The surface this binder covers on its target, the bacterial FMN reductase (NADH) RutF, is a patch built around the end of a helix, flanked by loops and the edges of a few strands. The binder is a nanobody, a single antibody domain that reaches its target mainly through three loops, CDR1, CDR2 and CDR3. Both chains are numbered sequentially from their first residue.

Target sequence: MAVDNQTSNPHFTYYMSFYSGRMLIKYLPDGVGRYSKHSGQGTIQFRNNVMVQATDFRNAMSLLTSAVSVVTTAGMSGRFGFTASAVCSVTDTPPTLLVCMNQSASSHAHFLDNKILTVNVLGAHHEHISKAFSSKLTPEERFKHGEWIELETGSPVLDDALVSFDCEIDQIQQVGTHTILICPIVAIKQSQHDQSLVYFNRAYHQVGQTEIV

Starting binder sequence: EVQLVESGGGLVRAGGSLRLSCAASLRLPDYDYYQLGWFRQDPGKEREFVAAISEILGTTSYPDSVKGRFTISKDNARNAVYLQMNNLKPEDTAVYYCAVDVRSTGRVKQKMYWGQGTQVTVSS

Folding the sequences together gives this model.
Amino acid sequence: MAVDNQTSNPHFTYYMSFYSGRMLIKYLPDGVGRYSKHSGQGTIQFRNNVMVQATDFRNAMSLLTSAVSVVTTAGMSGRFGFTASAVCSVTDTPPTLLVCMNQSASSHAHFLDNKILTVNVLGAHHEHISKAFSSKLTPEERFKHGEWIELETGSPVLDDALVSFDCEIDQIQQVGTHTILICPIVAIKQSQHDQSLVYFNRAYHQVGQTEIV
Amino acid sequence: EVQLVESGGGLVRAGGSLRLSCAASLRLPDYDYYQLGWFRQDPGKEREFVAAISEILGTTSYPDSVKGRFTISKDNARNAVYLQMNNLKPEDTAVYYCAVDVRSTGRVKQKMYWGQGTQVTVSS
């Protein structure tokens, strides 16, 4: 119901929730801590060496090699999906994954309303699908790429994905511009494909060289 | 089980307004949440999505063909959903169906229930 931001981390900085201001503590290698002062409304002041610039962050994250997935949902208003690399296993008790999703994505409200999703892990042959689901195509146009079926939830499942995780959305947490979706897995479909599509240094790559079973 | 009864259809001149109502009789022993909405259908064509409203967030969705002219709303006390249709055009002529889309935590099949439909006719 209500979110209590004051108690999120007792060993961390304090959090000023009503005007988005917060005090940030960053420990330097020599142990020097720095603070920024936040004013109530409309003004946030930073000390120059406390914050990582967004461009530097994005450049650095481009070097974090990631598997590429297409995350999908379905509801009364149709099917929606987006290309994602922010997918992570959480626990196997019960089997659960998470997905990070940009709040500005046009499908964001649909995922929250539908409460279901499928994570379709892309194989090496799916670069064209990754591009379609990260483009300006409409949802209808996006789903013309690939063959889509259903498992348990009704979320679209890419028939020849490396693996698909069919999920409910159980918990939602907003962090900055993104929402973390905590998703218990209710069905899994795995194909015979064994080569993954990955993204590294702003380019697609393929991994996996195994003997075929 | 689930019963949906539409009303409020009829004949109206282009540019006019109508308000559709859907009374829901819901027995949902196995379902945790639902979305309510409206679809429409011309003879010989597939049903077309018109409007939806979610139970939890109250989020509304519309296709471009009706966005700005149609407004979906609900009244939880009456278990009812409404479609306010303004600036009606001849191409809005159709049978309008109330629908509910239900889901259950841990039981995963989506199930769609439909009303019997109400005729809306928009004359030139």

On the target, the helix contributes A109, H110, L112, D113 and N114, with K115 just beyond it. Loop residues G75, M76 and S77 lie on one side, and the loop from E150 to G154 on another. Strand residues A74, I116, E168 and V186 complete the patch. It is chemically mixed: M76, L112 and I116 are greasy, D113, E150, E152 and E168 are negative, and K115 is positive.

Every structure here was computed, and so was every binding effect: they are predictions, not measurements. The starting design had no clearly predicted placement on the target, so its contacts could not be read.

Candidate 1: V100D with R107Y

Consider V100D together with R107Y, both in CDR3. Relative to the best design so far, here the starting binder, predicted affinity for the target was lowered. V100D replaced a greasy side chain with a negative one, while R107Y exchanged a positive charge for an aromatic ring. Neither version had a reliable pose, so no contact explains the loss, and the two changes cannot be separated. The starting binder was kept.

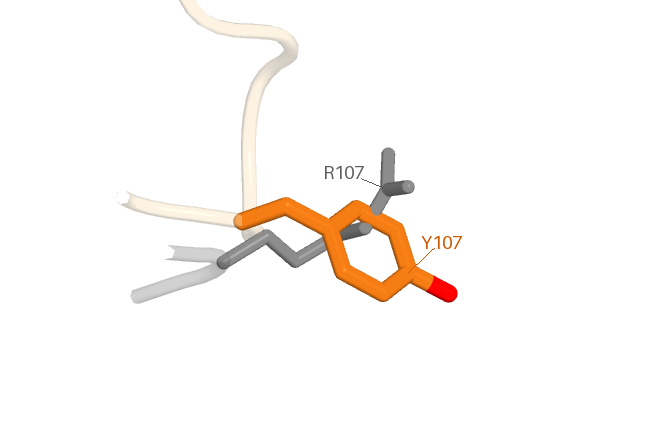
Close-up of R107Y, with the old side chain in gray and the new one in orange; no target residue, which would be blue, is close enough to be drawn. These views use one predicted model apiece and draw its polar contacts as dashes; only those that persist from model to model count as bonds in the text.

Candidate 2: T105V

On the matter of T105V, another CDR3 change, predicted binding was unaffected. Threonine and valine are similar in size, but valine lacks the hydroxyl group and so cannot hydrogen-bond through its side chain. The even result suggests that this hydroxyl was not important, although without a trustworthy pose that remains an inference. The change was not carried forward.

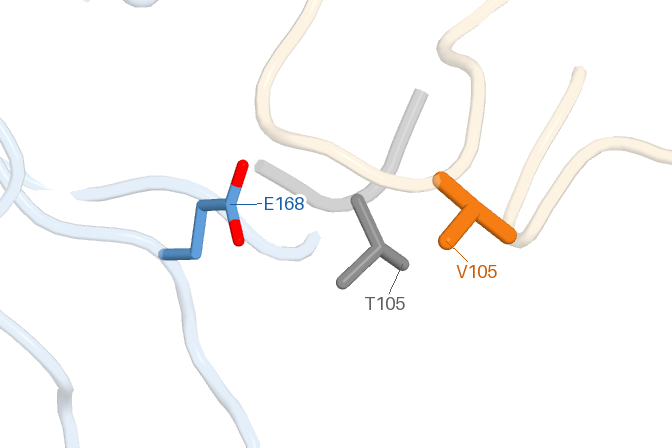
Close-up of T105V, with target residue E168 drawn.

Candidate 3: L57I with R107Y

When the starting binder was edited by L57I in CDR2 and R107Y in CDR3, it was expected to bind the target less strongly. L57I kept a greasy side chain of the same size but moved its branch point; R107Y again removed a positive charge. The contacts were still unreadable before and after, so the loss cannot be assigned to either change. Both were dropped.

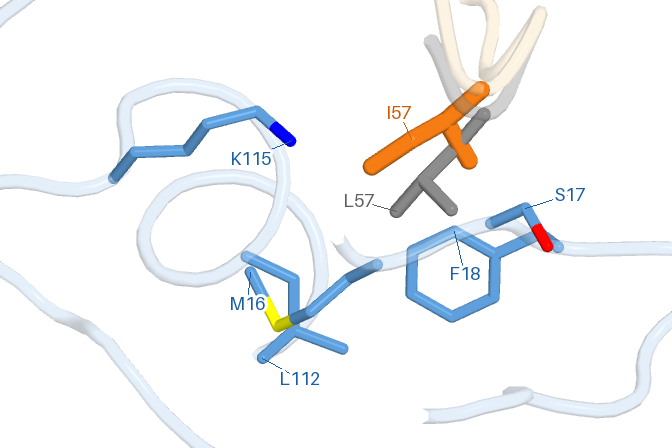
Close-up of L57I, with the old binder laid onto the new pose and target residues M16, S17, F18, L112 and K115 drawn.

Candidate 4: S54K

The S54K variant was predicted to bind the target less avidly than the best design so far. Position 54 is in CDR2, where a small polar serine became a long, positively charged lysine. The likeliest reading is that this spot had little use for so large a side chain, but no dependable contacts were available to test that. Serine stayed.

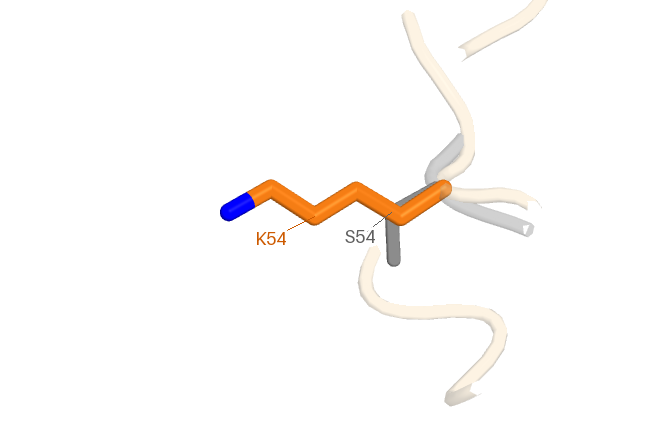
Close-up of S54K, with the old binder laid onto the new pose; no target residue is close enough to be drawn.

Candidate 5: D101K

Here is what D101K did to this binder: it raised predicted affinity. This CDR3 change reversed a charge, from negative aspartate to positive lysine. It also came with a readable pose, in which K101 lightly touched the target's G75 and M76. Those touches are too slight to account for the gain. Removing a negative charge near a patch rich in acids may have helped, but no salt bridge was seen. D101K was carried forward, giving a new best design.

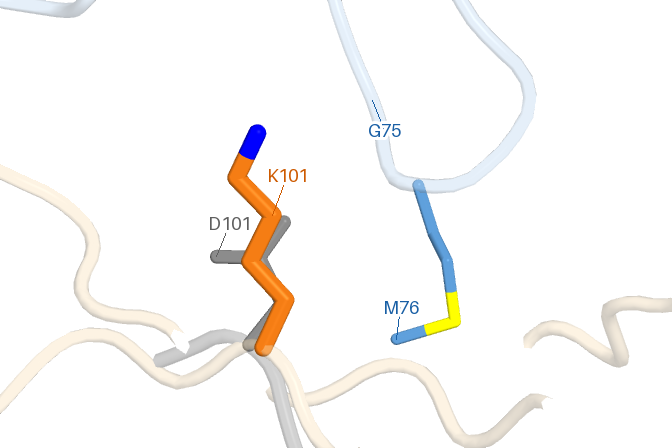
Close-up of D101K, with target residues G75 and M76 drawn.

Candidate 6: T59R with Q110A

For the variant carrying T59R in CDR2 and Q110A in CDR3, the computed verdict was weaker binding than the best design so far. T59 had hydrogen-bonded to the target's D113. R59 replaced that with a salt bridge to D113 and packed against A109 as well. Q110 had lightly touched N114, I116 and T153, whereas A110 kept only a faint touch on T153. The new salt bridge evidently did not rescue the pair, and the shorter, nonpolar alanine may have cost something, but the changes were never tested apart. Neither was kept.

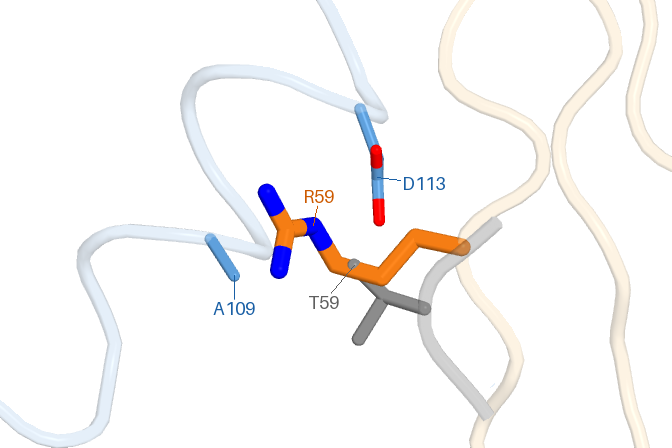
Close-up of T59R, with target residues A109 and D113 drawn.

Candidate 7: I56D with R103K

Consider I56D in CDR2 with R103K in CDR3. Relative to the best design so far, predicted affinity was raised. I56 had packed against the target's K115; D56 formed a salt bridge with it instead. R103 had brushed K115, I116 and E168, while K103, still positive, brushed only E168. Nearby, L57 lost its packing on D113. Pairing an acid with K115 is sensible chemistry, but this result alone cannot say which change mattered. Both were carried forward.

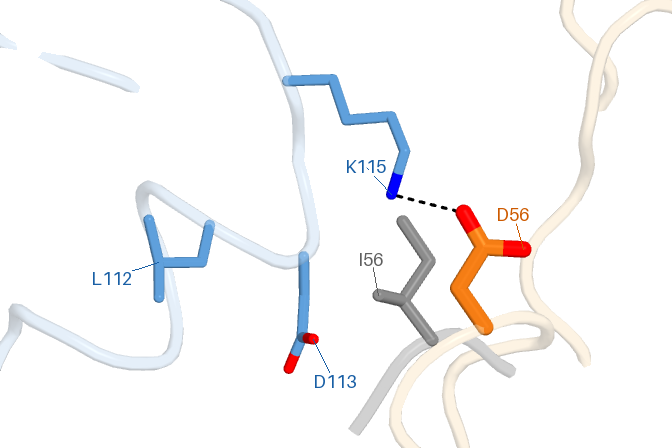
Close-up of I56D, with target residues L112, D113 and K115 drawn.

Candidate 8: A52T with S54T

On the matter of A52T and S54T, both in CDR2, predicted binding suffered. Position 52 packed on the target's M76 before and after. S54 had both hydrogen-bonded to D113 and packed on it; T54 only packed. In CDR1, Q35 also lost a hydrogen bond to N114. Each change added bulk, which may have disturbed these polar contacts, though the blame cannot be divided. The smaller pair, A52 and S54, remained.

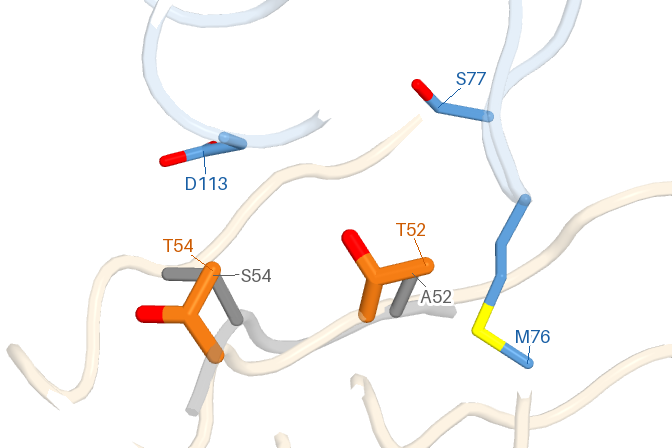
Close-up of A52T and S54T, with target residues M76, S77 and D113 drawn.

Candidate 9: G37S

With the binder edited by G37S, it was expected to bind the target far less strongly. G37, in CDR1, had only grazed M76, yet the variant lost its dependable pose altogether. Glycine has no side chain, so a likely reason is that even serine's small one was not tolerated here. Glycine was retained.

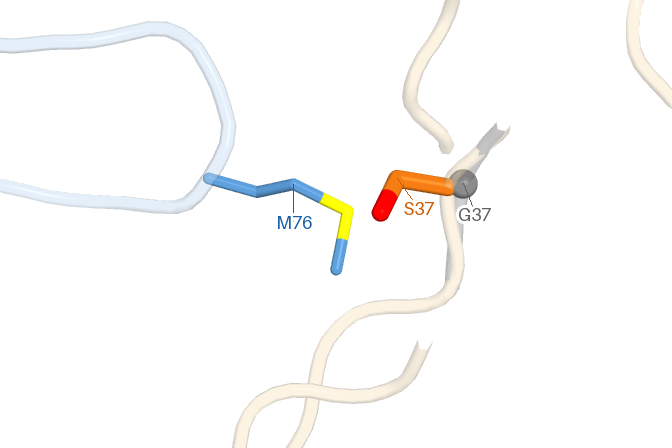
Close-up of G37S, with the variant laid onto the earlier design's pose and target residue M76 drawn.

Candidate 10: D56S

The D56S variant was predicted to bind the target about as well as the best design so far. It removed the CDR2 aspartate that formed a salt bridge with K115, and the uncharged S56 hydrogen-bonded to D113 instead. One polar contact seems to have made up for the other, so the salt bridge was apparently not essential. With no gain, D56 stayed.

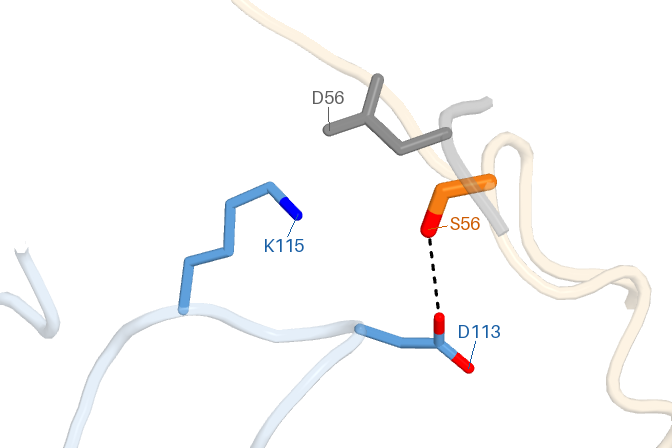
Close-up of D56S, with target residues D113 and K115 drawn.

Candidate 11: Y33E with G37N

Here is what Y33E and G37N, both in CDR1, did to this binder: together they lowered predicted affinity by a wide margin. Y33 had packed on K115 and G37 had lightly touched M76; afterward no reliable pose remained. G37S had already fared very badly, so the side chain added at 37 may explain much of the damage. What Y33E did cannot be told from this pair. Both were rejected.

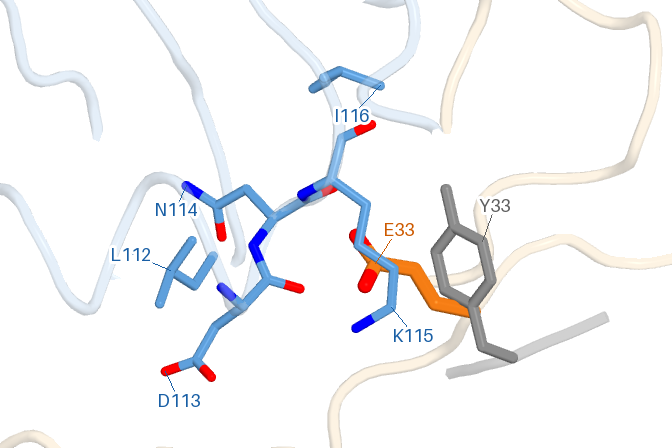
Close-up of Y33E, with the variant laid onto the earlier design's pose and target residues L112, D113, N114, K115 and I116 drawn.

Candidate 12: Y33D

For Y33D, tested alone, the model gave weaker binding than the best design so far. D33 still packed on K115 and added a salt bridge with it. On paper that looks like a gain, so the contacts do not explain the loss directly. Perhaps the charge did not repay the loss of tyrosine's large aromatic ring. Y33 was kept.

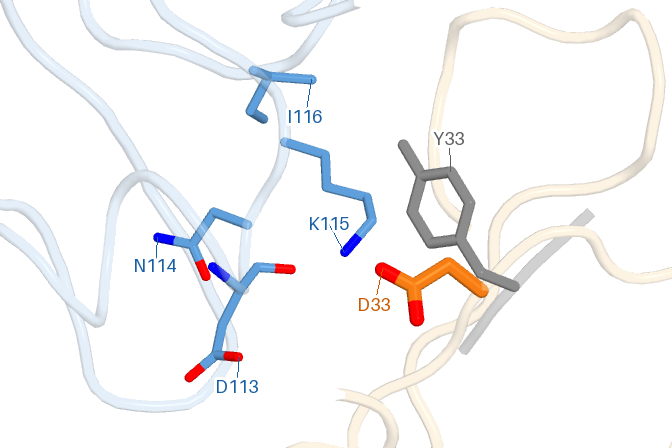
Close-up of Y33D, with target residues D113, N114, K115 and I116 drawn.

Candidate 13: L57Y with V100L

Consider L57Y in CDR2 with V100L in CDR3. Relative to the best design so far, predicted affinity was lowered. Position 57 packed on the target's L112 in both versions, and position 100 lightly touched M76 in both. Y33 even gained a hydrogen bond to the backbone of N114. Nothing in these contacts explains the loss, and neither change can be singled out. L57 and V100 stayed.

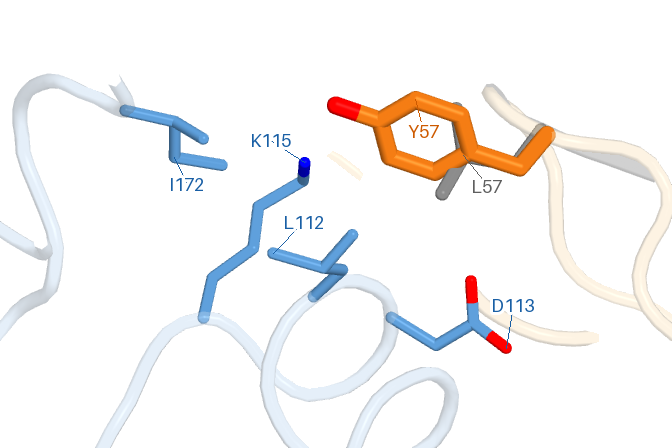
Close-up of L57Y, with target residues L112, D113, K115 and I172 drawn.

Candidate 14: L28N with K109R

On the matter of L28N in CDR1 and K109R in CDR3, predicted binding improved. Position 28 had no steady target contact before or after. K109 had formed a salt bridge with E150. R109 kept it, added hydrogen bonds to the backbone of L151 and E152, and packed on T153. Arginine can form more hydrogen bonds than lysine, so K109R is the likelier source of the gain, though the pair was not separated. Both were carried forward.

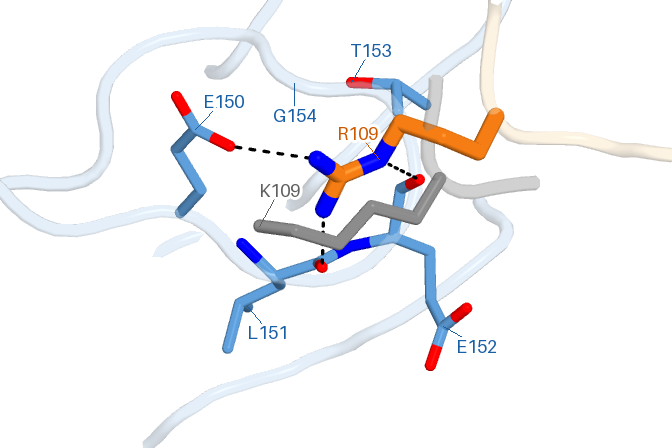
Close-up of K109R, with target residues E150, L151, E152, T153 and G154 drawn.

Candidate 15: Y34I

Once edited by Y34I, the binder was expected to bind the target more strongly. Y34, in CDR1, had made no steady contact, whereas I34 packed on N114. Q110 also came to pack on I116. In exchange, Y33 lost its packing on K115 and Q35 its hydrogen bond to N114. The smaller, greasy side chain may have let this region settle more favorably, on balance. Y34I was carried forward.

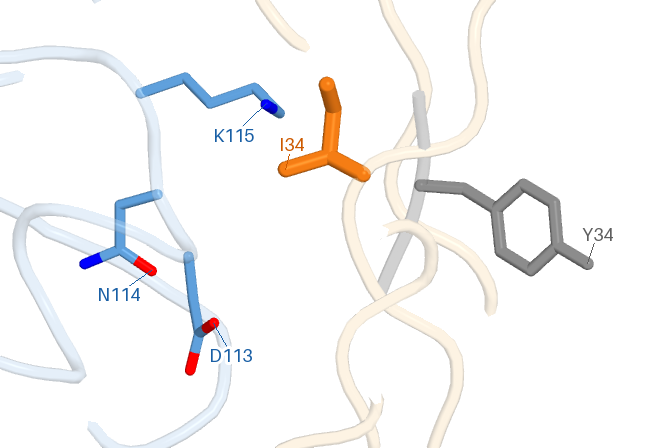
Close-up of Y34I, with target residues D113, N114 and K115 drawn.

What the target wants

This last variant was the overall best, predicted to bind far better than the starting binder. It combined D101K, I56D, R103K, L28N, K109R and Y34I.

Final binder sequence: EVQLVESGGGLVRAGGSLRLSCAASLRNPDYDYIQLGWFRQDPGKEREFVAAISEDLGTTSYPDSVKGRFTISKDNARNAVYLQMNNLKPEDTAVYYCAVKVKSTGRVRQKMYWGQGTQVTVSS

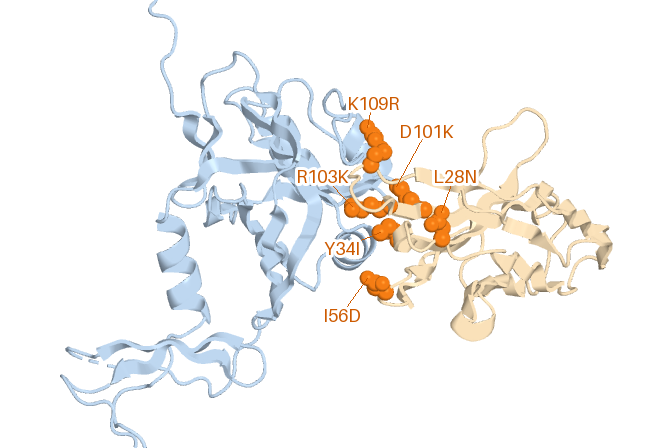
The whole final complex, with the target in pale blue, the binder in pale orange, and the side chains that differ from the start shown as orange spheres.

The predictions favor a binder that meets this patch with greasy contacts at its center and matched polar groups around them. M76 is the main greasy anchor: A52, M112 and the framework residues F39 and F49 packed on it in the final model, as did Q35, which also hydrogen-bonded to its backbone. L57 packed on L112, and both substitutions tried there appeared in weaker pairs, so leucine is a cautious choice.

D113 is best met by small polar side chains, S54 and T59. Lysine at 54 was unfavorable by itself, and threonine at 54 and arginine at 59 each appeared in a losing pair. Opposite K115, D56 formed a salt bridge, but serine did about as well, so the charge there is optional.

The acidic side of the patch favors positive side chains in CDR3: R109 for E150 and the neighboring backbone, and K103 for E168. Lysine was also better than aspartate at 101, though its contacts do not show why. Q110 is worth keeping for its contacts with N114 and I116, and isoleucine suits position 34.

The clearest thing to avoid is a side chain at position 37, where glycine appears to be needed. An acid at 33 is also unfavorable, even when it pairs with K115: a new salt bridge does not guarantee stronger predicted binding.